The target was a HicA family toxin, from a type II toxin-antitoxin system of a Deltaproteobacteria bacterium. Its site lay mainly on β-strands, where hydrophobic and aromatic residues (I25, L26, L34, Y36, L42, I44) sat among R24, R27, K29, H32 and G40, with E38 in an adjoining loop.

Target sequence: MCVQRASGNQWKEAVRAFEKAGFRILRRKGSHCLLYKEGGALLIIPVHCAELKIGLLKKEIKKAGLTVEQFKKLL

Starting binder, a nanobody: EVQLVESGGGLVQPGGSLRLSCAASGSLDIIIREAWYRQAPGKGRELVAGIDRLGSIKYADSVKGRFTISRDNAKNTLYLQMNSLRPEDTAVYYCAFRIFDFSTLRSGLYWGQGTLVTVSS

A model of the two together, with the target as the first chain:
């Protein structure tokens, strides 16, 4: 779930990082963006949040087959 | 309430051809992957061919060059063209769809009831 904050670009940065890892946006609907990579996991990113919860982000990073360090290099 | 209905199975001689169809209906929000599986008597269910939302296609080694998966998105129908059929292709063939539902934020795997293919002289 999302945490309300003053700055709202974390989900966009995360989506961009996952795109660099080979994921594509399949659809954005309501408060969620669905990403998919051929042969890979399906990622679900909240899109109306100022801030992504760290636990949620770590879960999606793991589903993407990345370490947190690998993900940080894509930011 | 996803329903998958296979058709096109039957008895055919070795070297023959069959075309299987899988018509999908119901709540088809986002189809992530569509696939054919088969199960021969006394064996587990195995992947035959799959195609994902991005158009990537995968075949089992045993059917490459003989089977072709395709889909008609307007009709929500998945096909399997089976050529040069062999007795070892005898099985019940199932279609399977992985579908993501934005209302639940979950994906699920849905199966048809199967269609029997018998390859025998």
């Amino acid at each position: 779930m999302c945490v309300q904050r003053a700055s709202g670009n974390q989900w966009k940065e995360a989506v961009r990082a996952f795109e660099k890892a080979g994921f594509r946006i399949l659809r954005r609907k309501g408060s969620h963006c669905l990403l998919y990579k051929e042969g890979g996991a399906l990622l679900i990113i909240p899109v109306h949040c100022a801030e992504l919860k760290i636990g949620l982000l770590k879960k999606e990073i793991k589903k993407a087959g990345l370490t947190v360090e690998q993900f940080k290099k894509l930011l | 309430e996803v329903q998958l209905v296979e058709s096109g199975g039957g008895l055919v001689q070795p070297g023959g051809s069959l075309r299987l169809s899988c018509a999908a209906s119901g709540s088809l929000d986002i189809i992530i992957r569509e696939a054919w599986y088969r199960q021969a008597p006394g064996k587990g269910r195995e992947l035959v061919a799959g195609i994902d939302r991005l158009g990537s296609i995968k075949y089992a080694d045993s059917v490459k060059g003989r089977f072709t998966i395709s889909r008609d998105n307007a009709k929500n129908t998945l096909y399997l063209q089976m050529n040069s059929l062999r007795p070892e292709d005898t099985a019940v063939y199932y279609c399977a769809f992985r579908i993501f539902d934005f209302s639940t934020l979950r994906s699920g795997l849905y199966w048809g009831q199967g269609t029997l293919v018998t390859v025998s002289s």

Residues were numbered sequentially along each chain, without an antibody numbering scheme. All structures and binding effects came from computation, not measurement. Each variant was built on, and compared with, the best design so far, termed the incumbent.

The first variant was R33E+R53Y+L54F. Binder R33 in CDR1 had no steady contact; in CDR2, R53 lay against target L26 near the like-charged R27, and L54 against R24 and Y36. Swapping in these mutations was predicted to give a far stronger binder, which became the incumbent. E33 hydrogen-bonded to Y36, Y53 kept the L26 contact, and F54 spanned R24, L26 and Y36. Binder R98 also gained a hydrogen bond to the target's G40 backbone, and binder L105 reached I44. Less charge repulsion and fuller packing plausibly helped, though no single mutation could be credited.

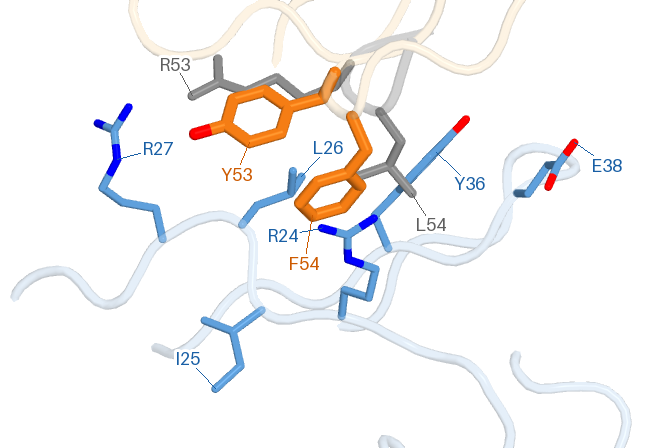
Binder mutations L54F and R53Y near target R24, L26, R27 and Y36, with old side chains gray, new ones orange and target residues blue. Only one of the repeated predictions is pictured each time, with dashes for its possible hydrogen bonds; the text counts only contacts that most of the models share.

F54H altered the CDR2 ring resting on target R24, L26 and Y36. By the model's reckoning, this variant bound far more weakly than the incumbent. No reliable pose emerged, perhaps because a smaller, polar ring suited the nonpolar patch poorly.

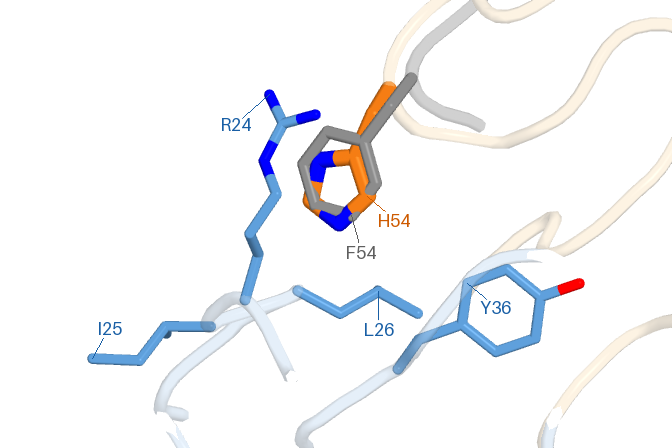
F54H beside target R24, L26 and Y36.

F54V placed a branched aliphatic residue at the same three-residue patch. Its predicted effect on binding was strongly detrimental. The complex could not be modelled with confidence; valine was probably too short to span the patch.

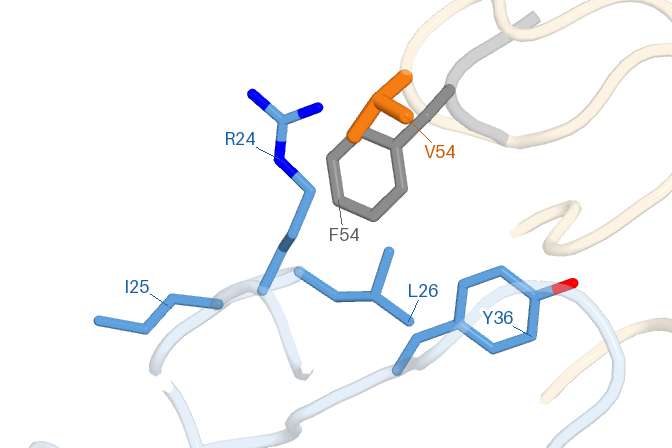
F54V with target R24, L26 and Y36.

I30N+Y53R+F100L changed a residue in each CDR: I30 had touched target R27, Y53 had touched L26, and F100 had covered L34, L42 and I44. The model estimated that the combination greatly diminished binding. It found no dependable pose. Restored positive charge near R27 or reduced hydrophobic cover could have been responsible.

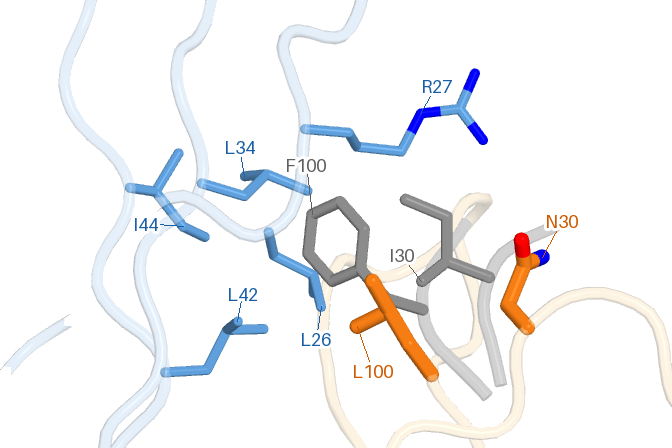
F100L and I30N among target L26, R27, L34, L42 and I44.

F54M exchanged the ring on target R24, L26 and Y36 for a flexible chain. With it, the binder was expected to hold the target far more loosely. Its placement was uncertain, suggesting that hydrophobicity alone did not suffice here.

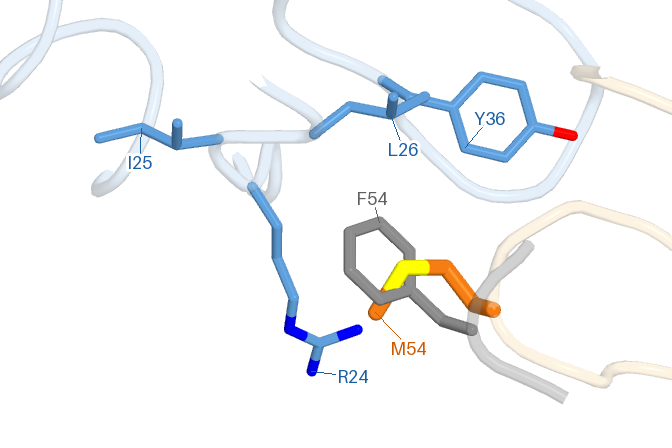
F54M near target R24, L26 and Y36.

Y53L+F54V+S56T replaced both CDR2 rings over the target's L26 region, along with the serine hydrogen-bonded to target E38. The substitutions left a much weaker predicted binder, with no settled pose. F54V had done as much alone, so the other two could not be judged.

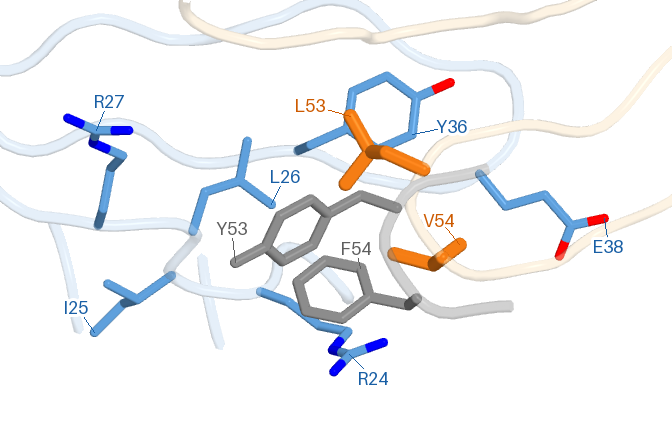
F54V and Y53L facing target R24, L26, R27, Y36 and E38.

S103A changed a CDR3 serine with no steady target contact. The model rated the variant about as good a binder as the incumbent, which was retained. Alanine made no lasting contact either, consistent with a position outside the interface.

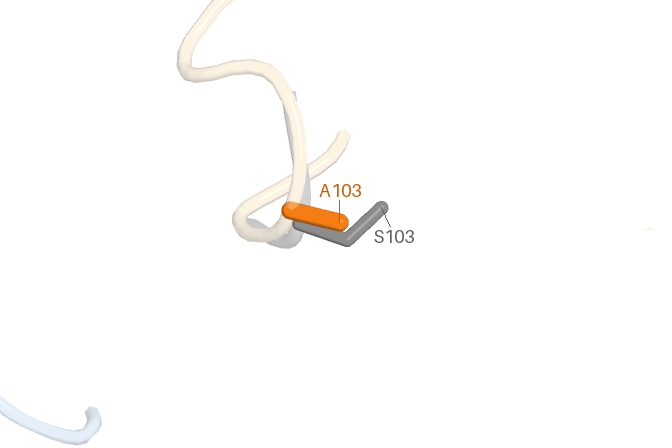
S103A, with no target residue close enough to be drawn.

F54Y+F100L+F102Y altered three phenylalanines: F54 on target R24, L26 and Y36, F100 on L34, L42 and I44, and F102 on R27, K29, H32 and L34. The computed effect on binding was highly unfavorable. No convincing complex formed, and the added hydroxyls could not be separated from the lost ring as causes.

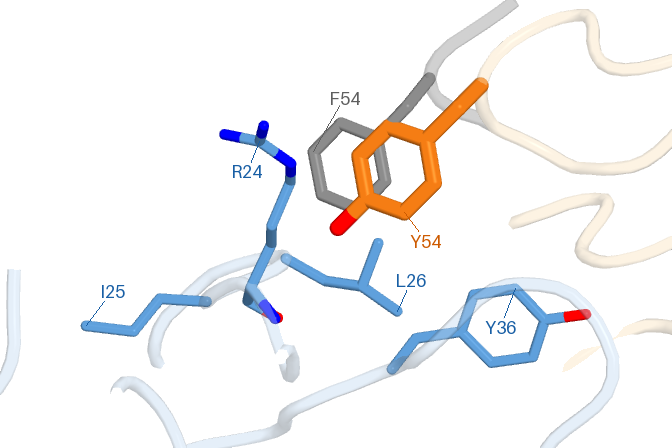
F54Y alongside target R24, L26 and Y36.

I32R introduced a charge in CDR1, where isoleucine had rested against target Y36. Binding was estimated to fall sharply. The model gave no trustworthy pose, possibly because a long, charged side chain fitted badly among the target's nearby leucines.

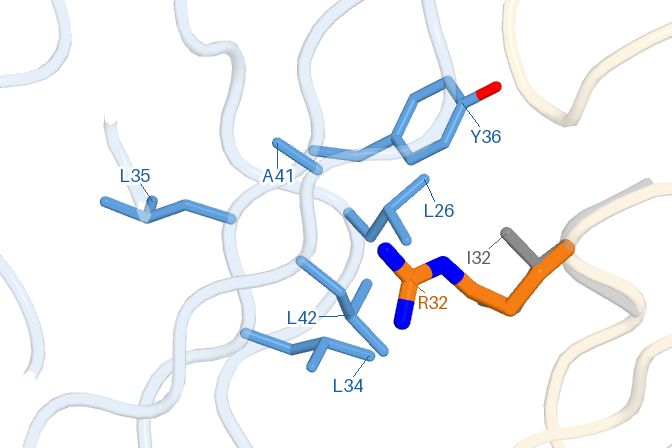
I32R laid onto the earlier design's pose, near target L26, L34, Y36 and L42.

D29H replaced a CDR1 aspartate that only grazed target R27 and K29. The binder was predicted to bind about as before, and the incumbent stayed. H29 had no steady contact, while binder I32 picked up L42. The negative charge apparently contributed little in this setting.

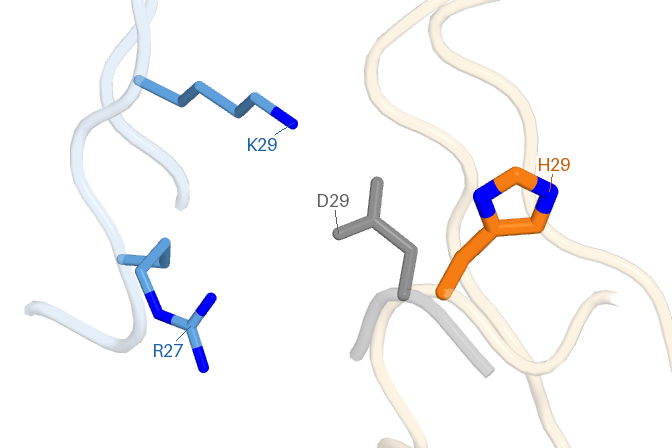
D29H beside target R27 and K29.

D29N+E33D+Y53F changed that same peripheral aspartate, the glutamate hydrogen-bonded to target Y36, and the tyrosine on L26. Together they gave a weaker binder in the model. N29 made no steady contact, F53 stayed on L26, and D33 scarcely reached Y36. Binder I32 and R98 gained packing against L42 and G40, respectively, but L105 lost I44. Shortening residue 33, at the cost of its hydrogen bond, was a plausible cause.

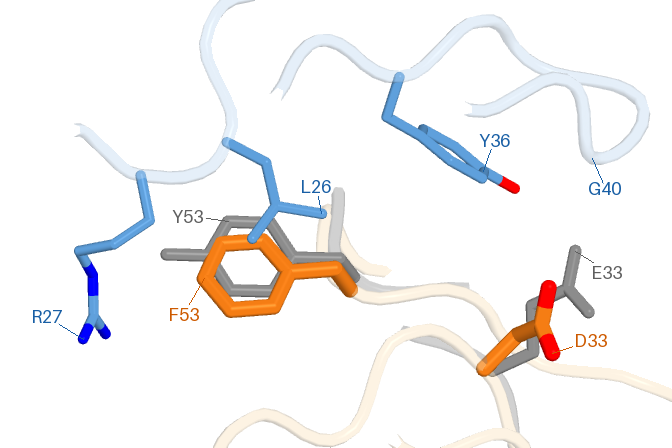
Y53F and E33D near target L26, R27, Y36 and G40.

D29Y+I30L+F100W altered two CDR1 residues beside target R27 and the CDR3 ring covering L34, L42 and I44. By the model's reckoning, this variant was far weaker than the incumbent. It lacked a reliable pose; extra bulk at 29 or 100 might have interfered.

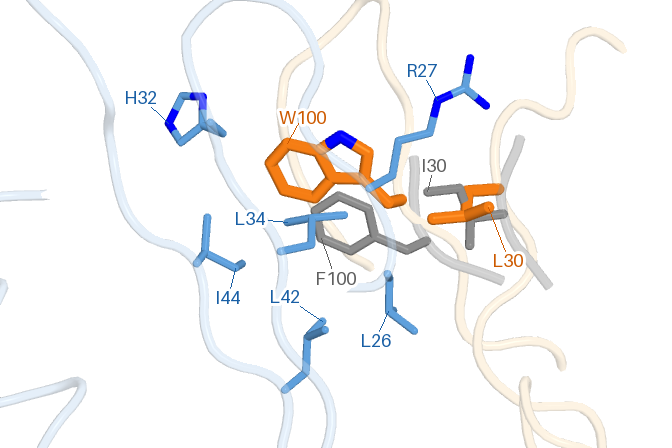
F100W and I30L among target R27, L34, L42 and I44.

D29T+I30V+E33Y replaced the same CDR1 pair beside target R27, plus the hydrogen-bond partner of Y36. The predicted effect on binding was detrimental. T29 only brushed R27, V30 brushed L26 and R27, and Y33 brushed Y36, while binder L105 lost I44. Weaker binding again coincided with loss of the E33 hydrogen bond, although that change was not isolated.

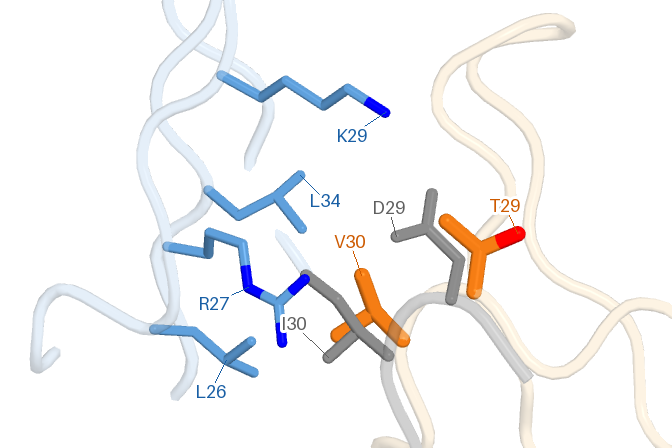
I30V and D29T near target L26, R27 and K29.

D52E+F54W+L105M changed CDR2's D52 on target Y36 and F54 on R24, L26 and Y36, together with CDR3's L105 on H32 and I44. The model estimated that binding was greatly reduced. No pose was well supported; each side chain had grown longer or larger, so crowding was possible.

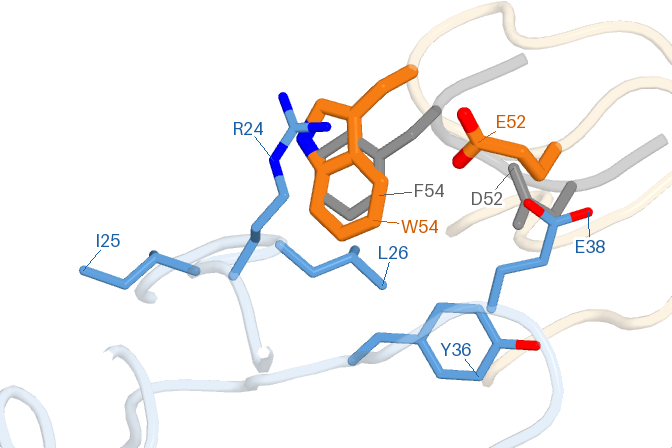
F54W and D52E facing target R24, L26, Y36 and E38.

F54E put an acid in place of the ring on target R24, L26 and Y36. The resulting binder was expected to bind far more loosely, and could not be placed with confidence. Any attraction to R24 seemingly failed to replace the nonpolar packing.

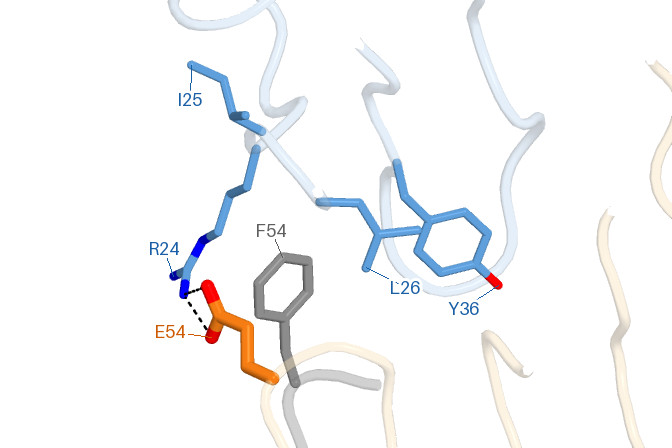
F54E with target R24, L26 and Y36.

D29Y alone replaced the aspartate lightly touching target R27 and K29. It left a far weaker predicted binder. Y29 made no steady contact, and in CDR3, F102 lost target H32 and L105 lost I44. The large ring may have shifted the binder indirectly, but local contacts did not explain why histidine had been tolerated and tyrosine was not.

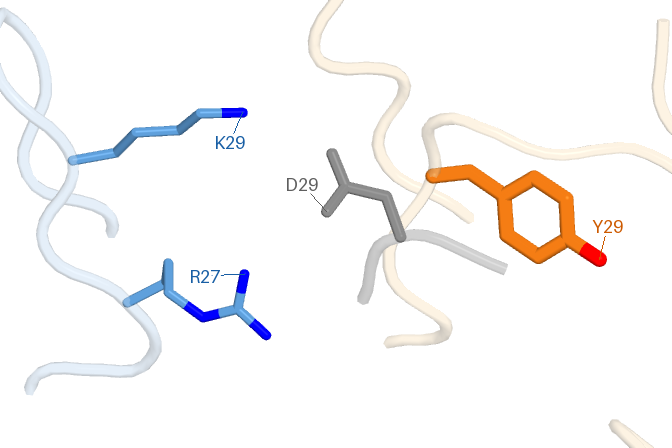
D29Y near target R27 and K29.

F54W alone enlarged the ring on target R24, L26 and Y36. The model judged it a much weaker binder than the incumbent and offered no dependable pose. Aromatic character was apparently insufficient without the appropriate size and shape.

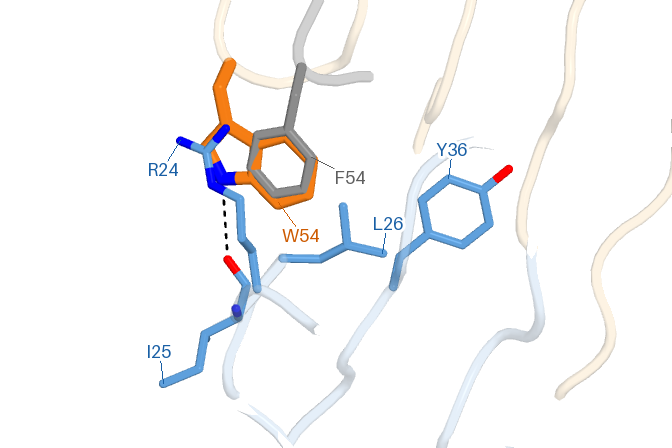
F54W beside target R24, L26 and Y36.

D29Y+I30V+F100Y changed the CDR1 pair next to target R27 and the ring over L34, L42 and I44. The computed effect on binding was strongly adverse, and the pose was unresolved. D29Y could have accounted for this by itself, leaving the other mutations unassessed.

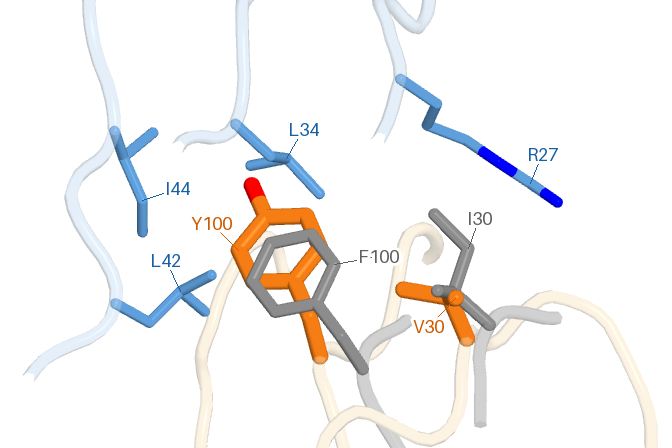
F100Y and I30V among target R27, L34, L42 and I44.

I30A trimmed the CDR1 side chain lying against target R27. The model estimated that it boosted binding, and the variant became the incumbent. A30 touched L26 and R27 only lightly, but binder D29 gained a backbone hydrogen bond to R27, and I32 reached L42. Removing bulk probably let the loop settle closer to the strand.

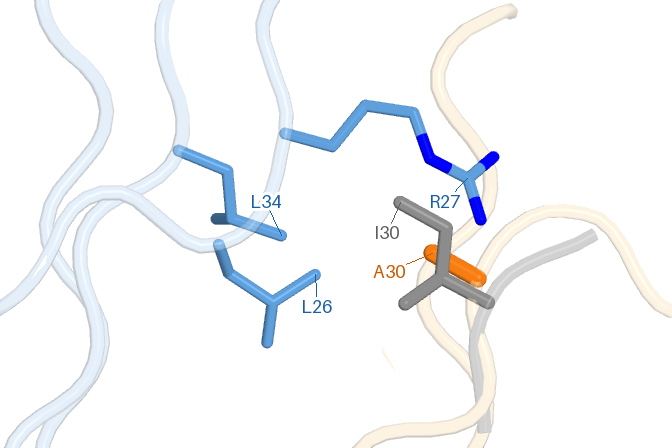
I30A near target L26, R27 and L34.

This variant was the best overall. It carried I30A+R33E+R53Y+L54F, had a confidently modelled interface, and was predicted to bind far better than the starting nanobody.

Final sequence: EVQLVESGGGLVQPGGSLRLSCAASGSLDAIIEEAWYRQAPGKGRELVAGIDYFGSIKYADSVKGRFTISRDNAKNTLYLQMNSLRPEDTAVYYCAFRIFDFSTLRSGLYWGQGTLVTVSS

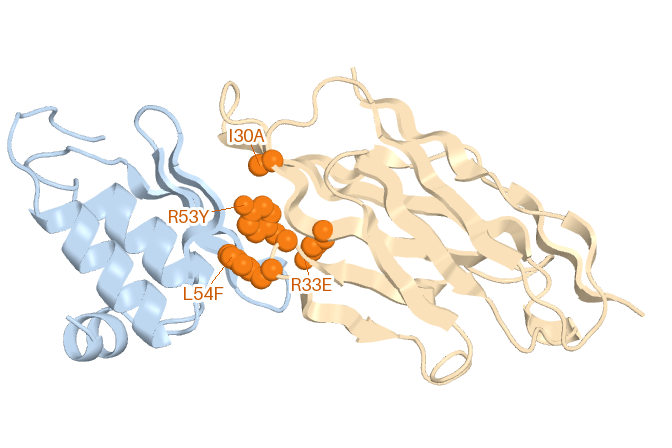
The final complex, with the target pale blue, the binder pale orange and side chains differing from the start as orange spheres.

Taken together, the predictions favored nonpolar cover of the target's strands, supported by polar contacts. The clearest preference was for phenylalanine at binder position 54, over target R24, L26 and Y36. Binder I32 lay on L26, Y36 and L42, and Y53 packed against L26 and hydrogen-bonded to its backbone. In CDR3, F100 covered L34, L42 and I44, F102 covered R27, K29, H32 and L34, and L105 touched H32, though these three were only ever changed in combination.

Among polar contacts, the favored design used a glutamate at 33 long enough to hydrogen-bond to target Y36, with D52 packed against the same ring, S56 bonded to E38, and R98 to the G40 backbone. A small residue was preferred at 30, next to which D29 formed salt bridges with target R27 and K29. The predictions argued against histidine, valine, methionine, glutamate or tryptophan at 54, arginine at 32 and tyrosine at 29, and, less directly, against arginine at 33 or 53 facing this basic surface.